Student: Let's begin with how the starting design sits. The target is a PqqD family protein from the Terrabacteria group, and the binder is a 68-residue minibinder.

Target sequence: MKIKEGFLLRKMDGMGVVAPVGKASERFNGMATLNETGILLWETMQRETSRQGLIQALLAAYEVSEERAAQDVDAFLHKAREAGLVEE

Starting binder sequence: MLLSKKEVIEIIIRHNNKQFEKLQKELKGLDEEETREIIEAFLDAFFDKLRIFKEAYRREMEREEENQ

Predicted structure:
């Protein structure tokens, strides 16, 4: 799974904003904000990856339990899938 | 009760998202390269607004500490 093409990411001080361009603008209204974990997951999903790959990315970057990392990944994927951002 | 830093930032984000939706409507059907530049400028301006707010908040916190 990965993030669909056609989004710009801008980052500042642990906040990210993603906005659609081109064809993505036809399917995505508005823009979305990302916190630090959201930025990491978004950037990791610019390439084909898995749920476990996303969990490992959080564990490598933060001092969190595997259970908490899995919760954060599942919450992120749920929102991203509802927004139509994920290419399975 | 006064709004917290987090609450003000959330208001700024919500307002900015509404403005972006309006921009998207005006950009519909235009050349992708030009719209990309406009969207990039919009995002840069948004982060400039946040930077200005965060600096103003920091100065206010320093003033309150001095006036205790």
């Amino acid at each position: 799974m990965k993030i669909k093409e056609g989004f710009l990411l801008r980052k500042m001080d642990g906040m990210g904003v993603v906005a659609p361009v081109g064809k993505a603008s036809e399917r995505f209204n508005g823009m979305a904000t990302l916190n630090e974990t959201g930025i990491l997951l978004w950037e990791t999903m610019q390439r084909e990856t898995s749920r476990q790959g996303l969990i490992q990315a959080l564990l490598a970057a933060y001092e969190v339990s595997e259970e908490r990392a899995a919760q954060d990944v599942d919450a992120f994927l749920h929102k991203a899938r509802e927004a139509g951002l994920v290419e399975e | 009760m006064l709004l917290s830093k987090k609450e003000v930032i959330e208001i700024i984000i919500r307002h900015n998202n509404k403005q972006f939706e309006k921009l998207q409507k005006e950009l519909k059907g235009l050349d992708e390269e030009e719209t990309r530049e406009i969207i990039e400028a919009f995002l840069d301006a948004f982060f400039d607004k946040l930077r200005i707010f965060k600096e103003a908040y920091r100065r206010e916190m320093e003033r309150e500490e001095e006036n205790q």

Tutor: Two helices of the binder lie against the target. On the first, Phe20 rests on the target's Ala19, Pro20, Gly30 and Met31, while the side chains of Asn17 and Gln24 hydrogen-bond to the backbone of the target's loop around Phe28 to Met31. The second covers the strands: Ile39 meets the target's Leu8 and Val21, Phe46 meets Val17 and Met31, and Phe47 sits among Arg10, Lys11, Met12, Met15 and Val17. Glu40 and Asp44 form salt bridges with the target's Arg10. Keep in mind that a structure prediction model supplies every pose and every verdict here; no assay has measured any of them.

Student: How would you describe the impact of changing phenylalanine 47 to tyrosine on binding?

Tutor: Negative, most likely, so the parent sequence stays as it is. Phe47 is on the second helix, among the target's strands. Tyr47 gains side-chain hydrogen bonds to the backbone of the target's Arg10 and Met15 and keeps most of the packing, but loses Lys11. The likely reason is that a polar hydroxyl is costly among largely nonpolar neighbors, even with those new bonds.

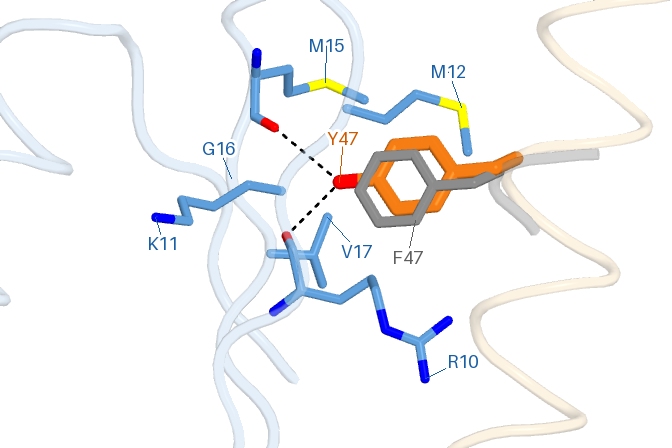
Phenylalanine 47 to tyrosine, with the old side chain in gray, the new one in orange, and the target's Arg10, Lys11, Met12, Met15, Gly16 and Val17 in blue. These views use one predicted model apiece and draw its polar contacts as dashes; only those that persist from model to model count as bonds in the text.

Student: I hope you don't mind my asking, but does threonine 35 to glutamine reduce how well the binder holds onto the target?

Tutor: No, the hold is predicted to become firmer, and Gln35 joins the parent sequence. Thr35, on the second helix, has no steady contact with the target. Gln35 makes a side-chain hydrogen bond to the backbone of the target's Gly22. Glutamine is longer and carries an amide, which probably lets it reach a partner that threonine can't.

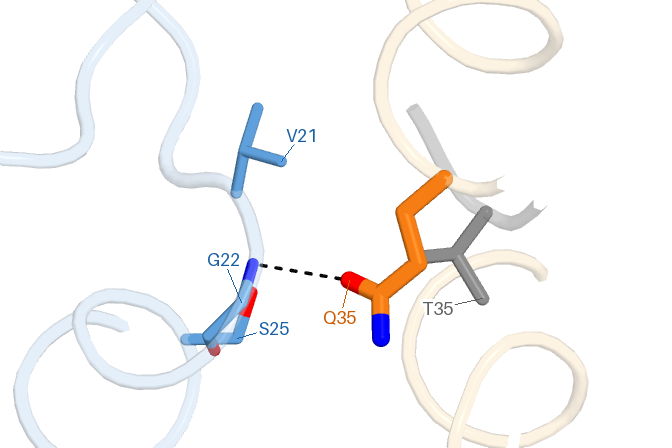
Threonine 35 to glutamine, shown near the target's Val21, Gly22 and Ser25.

Student: Is binding to the target preserved in the isoleucine 39 to valine variant?

Tutor: Preserved and improved, by the prediction, so Val39 is carried forward too. Residue 39 faces the target's Leu8 and Val21, and valine touches both just as isoleucine does. Elsewhere, the binder's Gln24 gains a hydrogen bond to the target's Ser25 and Glu32 reaches Val21, while Leu50 lets go of Met15. Perhaps the slightly smaller nonpolar side chain simply fits better here, but the direct contacts don't prove it.

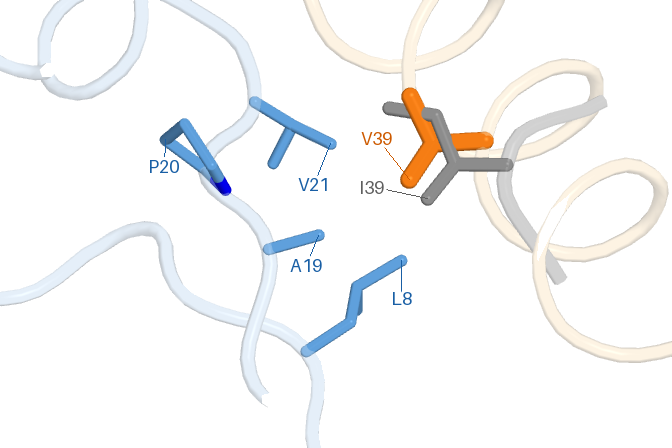
Isoleucine 39 to valine, beside the target's Leu8, Ala19, Pro20 and Val21.

Student: Is the phenylalanine 47 to isoleucine variant a weaker or stronger partner for the target?

Tutor: Apparently neither: predicted binding is about the same, and the parent sequence keeps Phe47. Ile47 still packs against the target's Arg10 and Met12 but gives up Met15 and Val17. Other binder residues shift in partial exchange: Leu43 gains Leu8, Phe46 gains Met31 and Leu50 gains Met15, though Lys54 loses its salt bridge with Asp13. Unlike tyrosine, isoleucine is fully nonpolar, which may be why this mutant holds level.

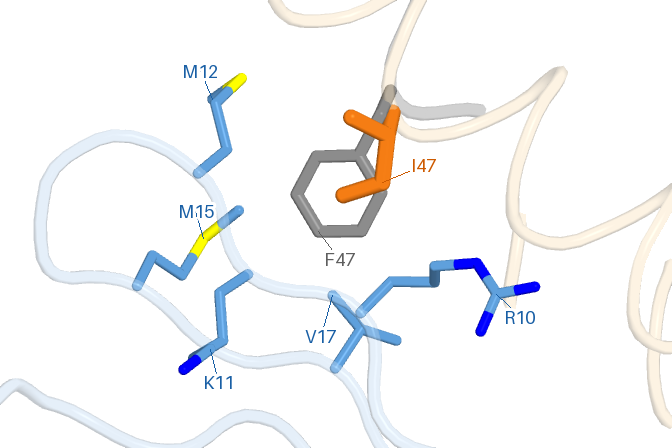
Phenylalanine 47 to isoleucine, among the target's Arg10, Lys11, Met12, Met15 and Val17.

Student: Give me a call on glutamate 21 to lysine together with phenylalanine 47 to isoleucine: keep, cut, or indifferent?

Tutor: Keep; binding is expected to improve, and both changes enter the parent sequence. Glu21, on the first helix, makes only slight contact with the target's Gly30. Lys21 packs against both Asn29 and Gly30. At position 47, isoleucine again keeps Arg10 and Met12 while losing Met15 and Val17. Since that change alone is flat against the same parent, the gain points to Lys21, or to the pair acting together. Lysine's longer chain plausibly covers more of the loop.

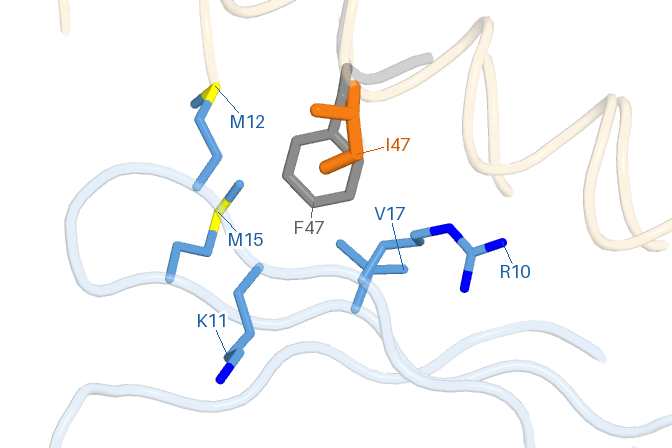
Phenylalanine 47 to isoleucine in the double mutant, with the target's Arg10, Lys11, Met12, Met15 and Val17.

Student: Might the valine 39 to phenylalanine variant be expected to bind the target more poorly?

Tutor: Yes, much poorer binding is expected, and Val39 stays. Phe39 still packs on the target's Val21 but loses Leu8, while the binder's Leu43 picks up Met31. Phenylalanine is far bulkier than valine, so the likeliest reading is that this spot lacks room for it.

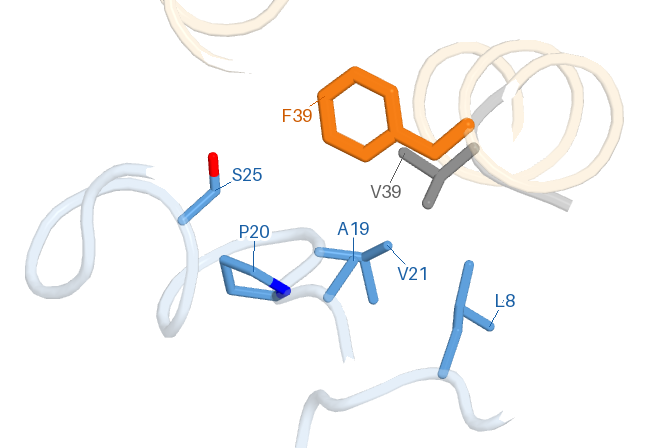
Valine 39 to phenylalanine, near the target's Leu8, Ala19, Pro20, Val21 and Ser25.

Student: How would you describe the impact of valine 39 to threonine plus glutamate 64 to leucine on binding?

Tutor: Negative, most likely, so neither change is kept. Thr39 touches the target's Leu8 and Val21 just as valine does, and residue 64 has no steady target contact before or after. Glu40 gains a salt bridge with Arg10, but Gln24 loses its hydrogen bond to Ser25. Threonine is about valine's size but polar, which may suit these nonpolar neighbors less. With two changes made together, though, the blame can't be assigned.

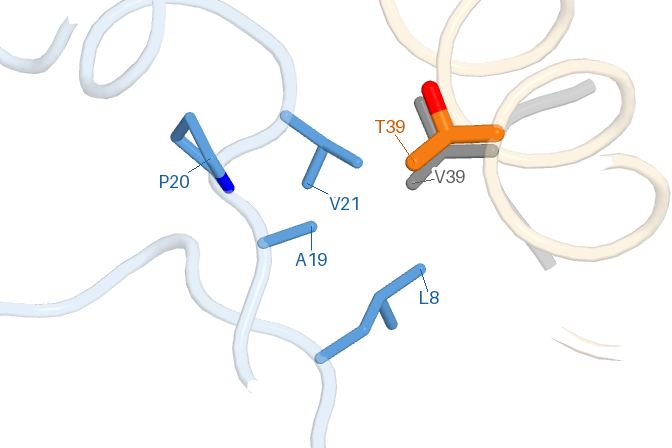
Valine 39 to threonine, beside the target's Leu8, Ala19, Pro20 and Val21.

Student: I hope you don't mind my asking, but does lysine 21 to asparagine reduce how well the binder holds onto the target?

Tutor: Yes, the hold is predicted to be greatly reduced, so Lys21 remains in the parent sequence. Asn21 only grazes the target's Asn29 and Gly30, where lysine packs firmly. The binder's Asn17 also loses its packing on Met31, and Gln24 its hydrogen bond to Ser25. Asparagine is much shorter and lacks the charge; the shorter reach probably matters most.

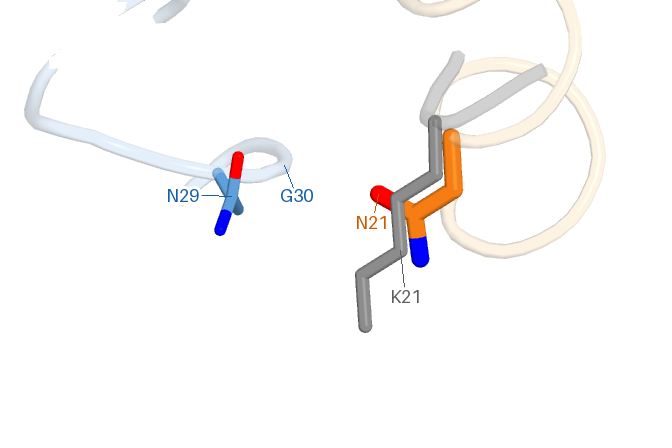
Lysine 21 to asparagine, facing the target's Asn29 and Gly30.

Student: Is binding to the target preserved in the variant with isoleucine 13 to alanine, glutamate 40 to aspartate and arginine 51 to lysine?

Tutor: No, it's predicted to be reduced, and the parent sequence is unchanged. On the first helix, Ile13 packs against the target's Thr33, while Ala13 hardly reaches it. On the second, Asp40 keeps Leu8 and adds a salt bridge with Arg10, and Lys51 keeps Met12. Glu32 and Gln35 both gain Val21, but Phe42 loses Met31. The small alanine, with less nonpolar surface, is a plausible culprit, though nothing here isolates it.

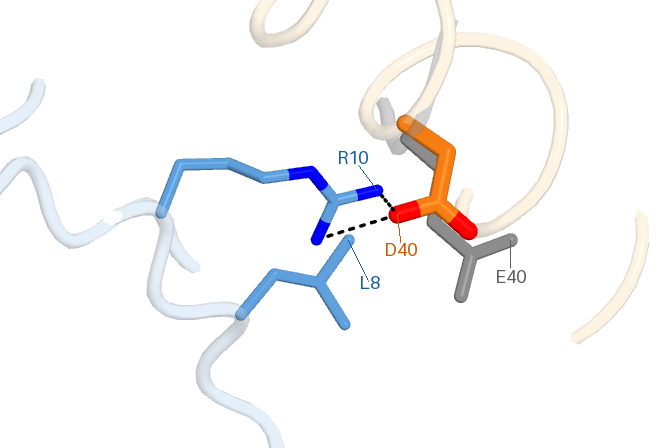
Glutamate 40 to aspartate in the triple mutant, with the target's Leu8 and Arg10.

Student: Is the variant with asparagine 16 to tyrosine, phenylalanine 20 to serine and lysine 21 to threonine a weaker or stronger partner for the target?

Tutor: Much weaker, it appears from the model, so all three changes are dropped. Phe20 covers the target's Ala19, Pro20, Gly30 and Met31; Ser20 keeps only the last two, adding a side-chain hydrogen bond to Gly30's backbone. Thr21 also bonds to that backbone but loses the packing on Asn29. Tyr16 packs on Met31, which Asn16 only brushes. Losing phenylalanine's large nonpolar surface may weigh heavily, but the three effects can't be separated.

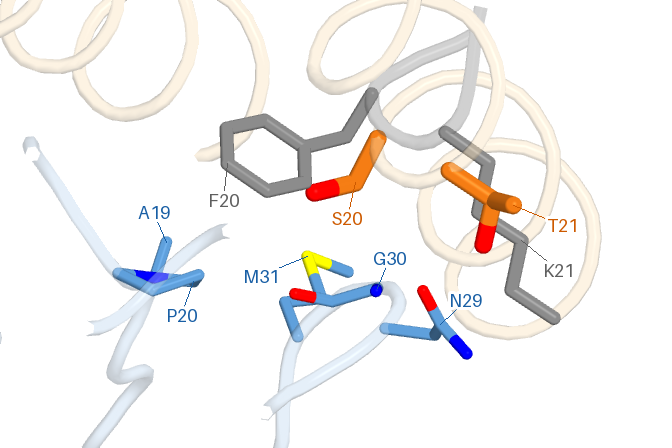
Phenylalanine 20 to serine and lysine 21 to threonine, around the target's Ala19, Pro20, Asn29, Gly30 and Met31.

Student: Give me a call on asparagine 16 to alanine, glutamate 33 to aspartate and phenylalanine 46 to leucine: keep, cut, or indifferent?

Tutor: Keep; binding is predicted to improve, and all three changes join the parent sequence. Ala16 brushes the target's Met31 about as lightly as asparagine does. Residue 33 has no steady target contact either way. Leu46 holds on to Val17 and Met31, as phenylalanine does, and the binder's Ile13 gains Met15. The contacts hardly account for the improvement, and no single change can claim it. At least leucine, being nonpolar, seems an adequate stand-in at 46.

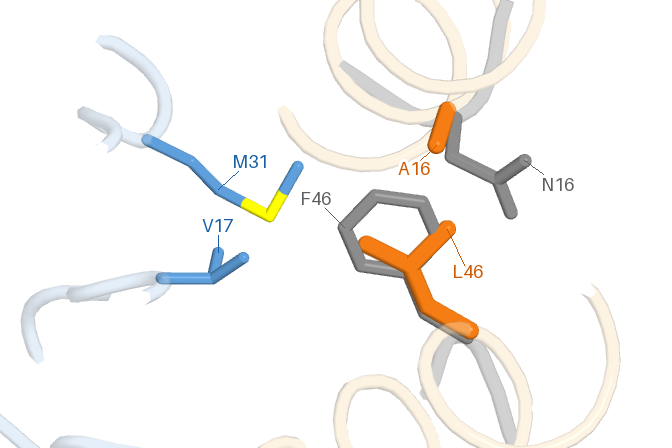
Phenylalanine 46 to leucine and asparagine 16 to alanine, near the target's Val17 and Met31.

Student: Might the phenylalanine 53 to alanine variant be expected to bind the target more poorly?

Tutor: No; binding should be about the same, and the parent sequence keeps Phe53. This second-helix residue has no steady contact with the target as phenylalanine or as alanine. Gln24 gains a side-chain hydrogen bond to the backbone of the target's Ser25, without a visible benefit. A side chain that doesn't meet the target can probably shrink at little cost to binding.

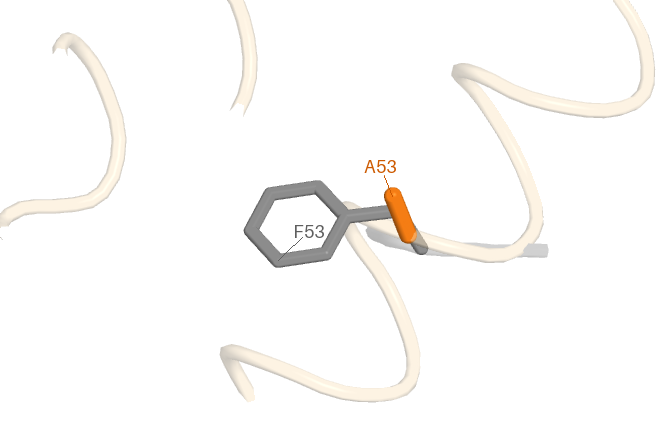
Phenylalanine 53 to alanine, with no target residue close enough to be drawn.

Student: How would you describe the impact of glutamine 24 to asparagine, glutamate 32 to glutamine and leucine 43 to methionine on binding?

Tutor: Negative, most likely, and the parent sequence stands. Gln24 hydrogen-bonds to the target's Ser25 and to the backbone of Phe28 and Gly30, and packs on Asn29. Asn24 loses all of that, with only faint contact to Pro20 and Ser25. Gln32 loosens the packing on Gly22. Met43, by contrast, keeps its neighbors and adds Leu9 and Val18. Asparagine has the same amide on a shorter chain, so lost reach at 24 is a reasonable suspect, though not an isolated one.

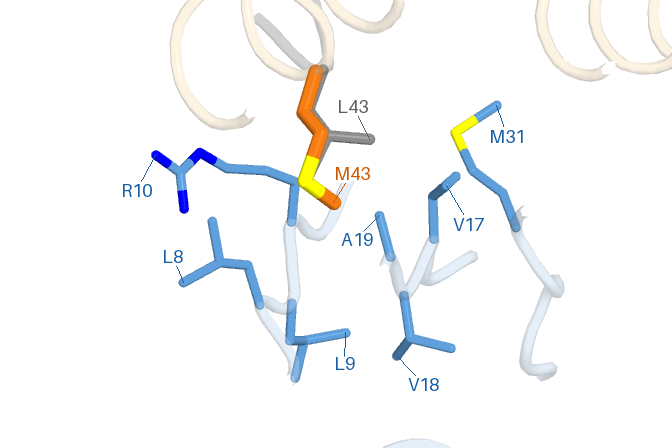
Leucine 43 to methionine in the triple mutant, with the target's Leu8, Leu9, Arg10, Val17, Val18, Ala19 and Met31.

Student: I hope you don't mind my asking, but do leucine 2 to isoleucine, isoleucine 13 to leucine and isoleucine 38 to valine together reduce how well the binder holds onto the target?

Tutor: No, the hold is predicted to be essentially unaffected, and none of the three is adopted. Residues 2 and 38 have no steady target contact before or after. Leu13 touches the target's Met15, Val17 and Thr33 only lightly, where isoleucine packs on Met15 and Thr33, and Asn17 loses its packing on Met31. All three swaps exchange one nonpolar side chain for another, which probably explains the small effect.

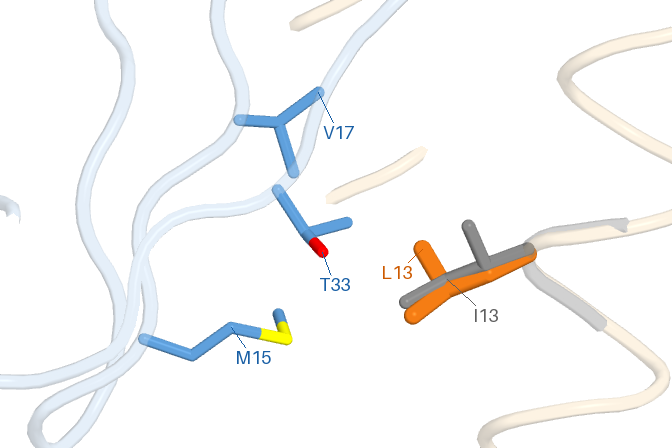
Isoleucine 13 to leucine in the triple mutant, near the target's Met15, Val17 and Thr33.

Student: Is binding to the target preserved in the variant with lysine 18 to glutamate, valine 39 to threonine and phenylalanine 53 to glutamate?

Tutor: No, it's predicted to be reduced, so the parent sequence doesn't change. Thr39 still meets the target's Leu8 and Val21, and residues 18 and 53 have no steady target contact in either version. The contacts therefore don't explain the loss. Threonine 39 appears in both of the losing combinations we've seen it in, which makes its polarity a suspect, but the two new glutamates could also contribute.

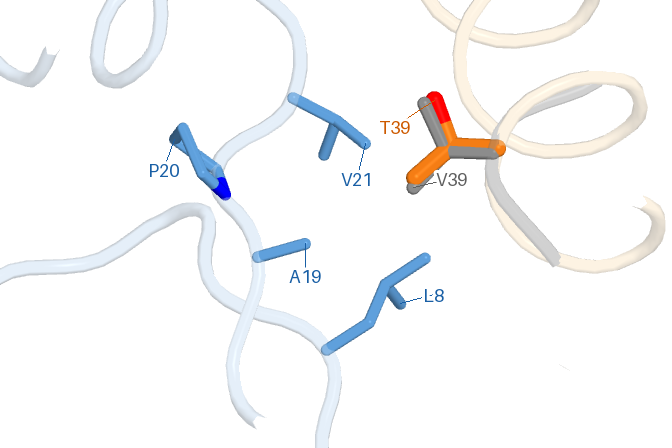
Valine 39 to threonine in the triple mutant, beside the target's Leu8, Ala19, Pro20 and Val21.

Student: Is the variant with asparagine 17 to glutamine, phenylalanine 42 to leucine and leucine 50 to methionine a weaker or stronger partner for the target?

Tutor: Much weaker, it appears from the prediction, and all three changes are left out. Gln17 keeps both the packing on the target's Met31 and the side-chain hydrogen bond to its backbone. Leu42 loses the contact with Met31 that Phe42 makes. Met50 keeps Met12 and adds Met15, while Gln24 loses its bond to Ser25. Leucine's smaller, non-aromatic side chain at 42 may be part of the problem, but these contacts seem too modest to explain so large a drop.

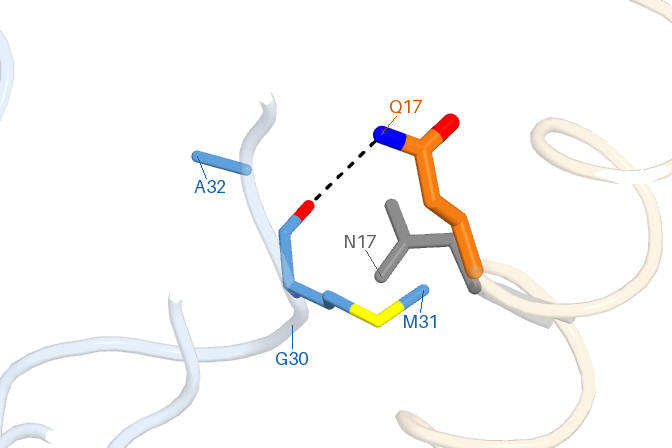
Asparagine 17 to glutamine in the triple mutant, by the target's Gly30, Met31 and Ala32.

Student: Give me a call on isoleucine 13 to leucine by itself: keep, cut, or indifferent?

Tutor: Indifferent; predicted binding is flat, and the parent sequence keeps Ile13. Leu13 still packs on the target's Thr33 but loses Met15. Asn17 also gives up its packing on Met31, and Glu40 gives up Leu8. Leucine and isoleucine are equally nonpolar and alike in size, so the position probably tolerates either.

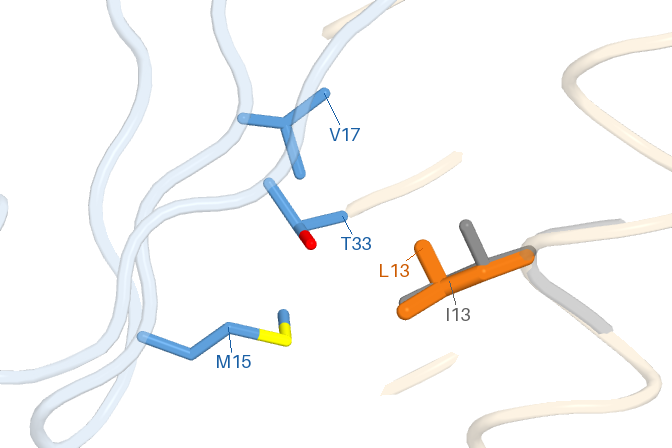
Isoleucine 13 to leucine as a single change, near the target's Met15, Val17 and Thr33.

Student: So which sequence comes out on top, and how does it differ from the start?

Tutor: The best is the parent sequence as it has stood since alanine 16, aspartate 33 and leucine 46 came in. It also carries Lys21, Gln35, Val39 and Ile47, and is predicted to bind far better than the starting design.

Final binder sequence: MLLSKKEVIEIIIRHANKQFKKLQKELKGLDEDEQREIVEAFLDALIDKLRIFKEAYRREMEREEENQ

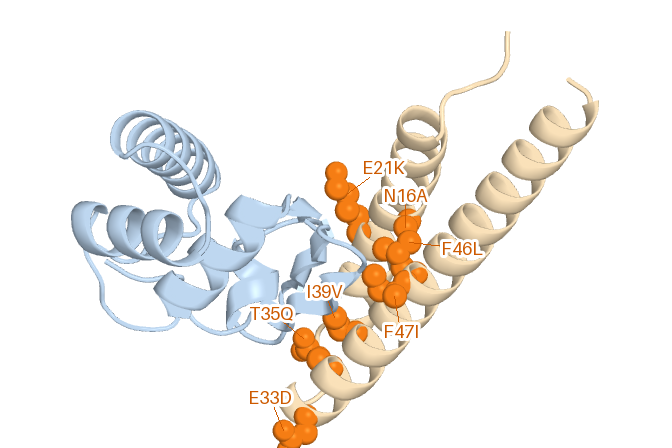
The whole final complex, with the target in pale blue, the binder in pale orange, and the side chains that differ from the start as orange spheres.

Student: What, then, does this target want from a binder?

Tutor: The predictions favor a nonpolar second helix over the strands, framed by charged and polar contacts. Position 39 carries the clearest lesson: a compact nonpolar side chain, with valine ahead of isoleucine and phenylalanine far behind. Threonine loses there too, though only in combinations. Position 47 accepts phenylalanine or isoleucine but disfavors tyrosine. Leucine serves at 43 and 46, and Glu40 and Asp44 offer negative charge to the target's Arg10, as Lys54 offers positive charge to Asp13.

Along the loop from Phe28 to Met31, the predictions favor long side chains with the right reach: lysine at 21, clearly over asparagine, and probably glutamine at 24. Gln35 adds a useful bond to Gly22's backbone. Phe20 and Phe42 look worth keeping as broad nonpolar contacts, though their replacements are tested only alongside other changes. Position 13 takes isoleucine or leucine equally well, and alanine there is suspect.

What to avoid, then, is bulk or polarity at 39, a hydroxyl on the ring at 47, and short side chains facing the loop at 21 and probably 24. An added hydrogen bond is no guarantee either: tyrosine 47 gains two and is still predicted to bind worse.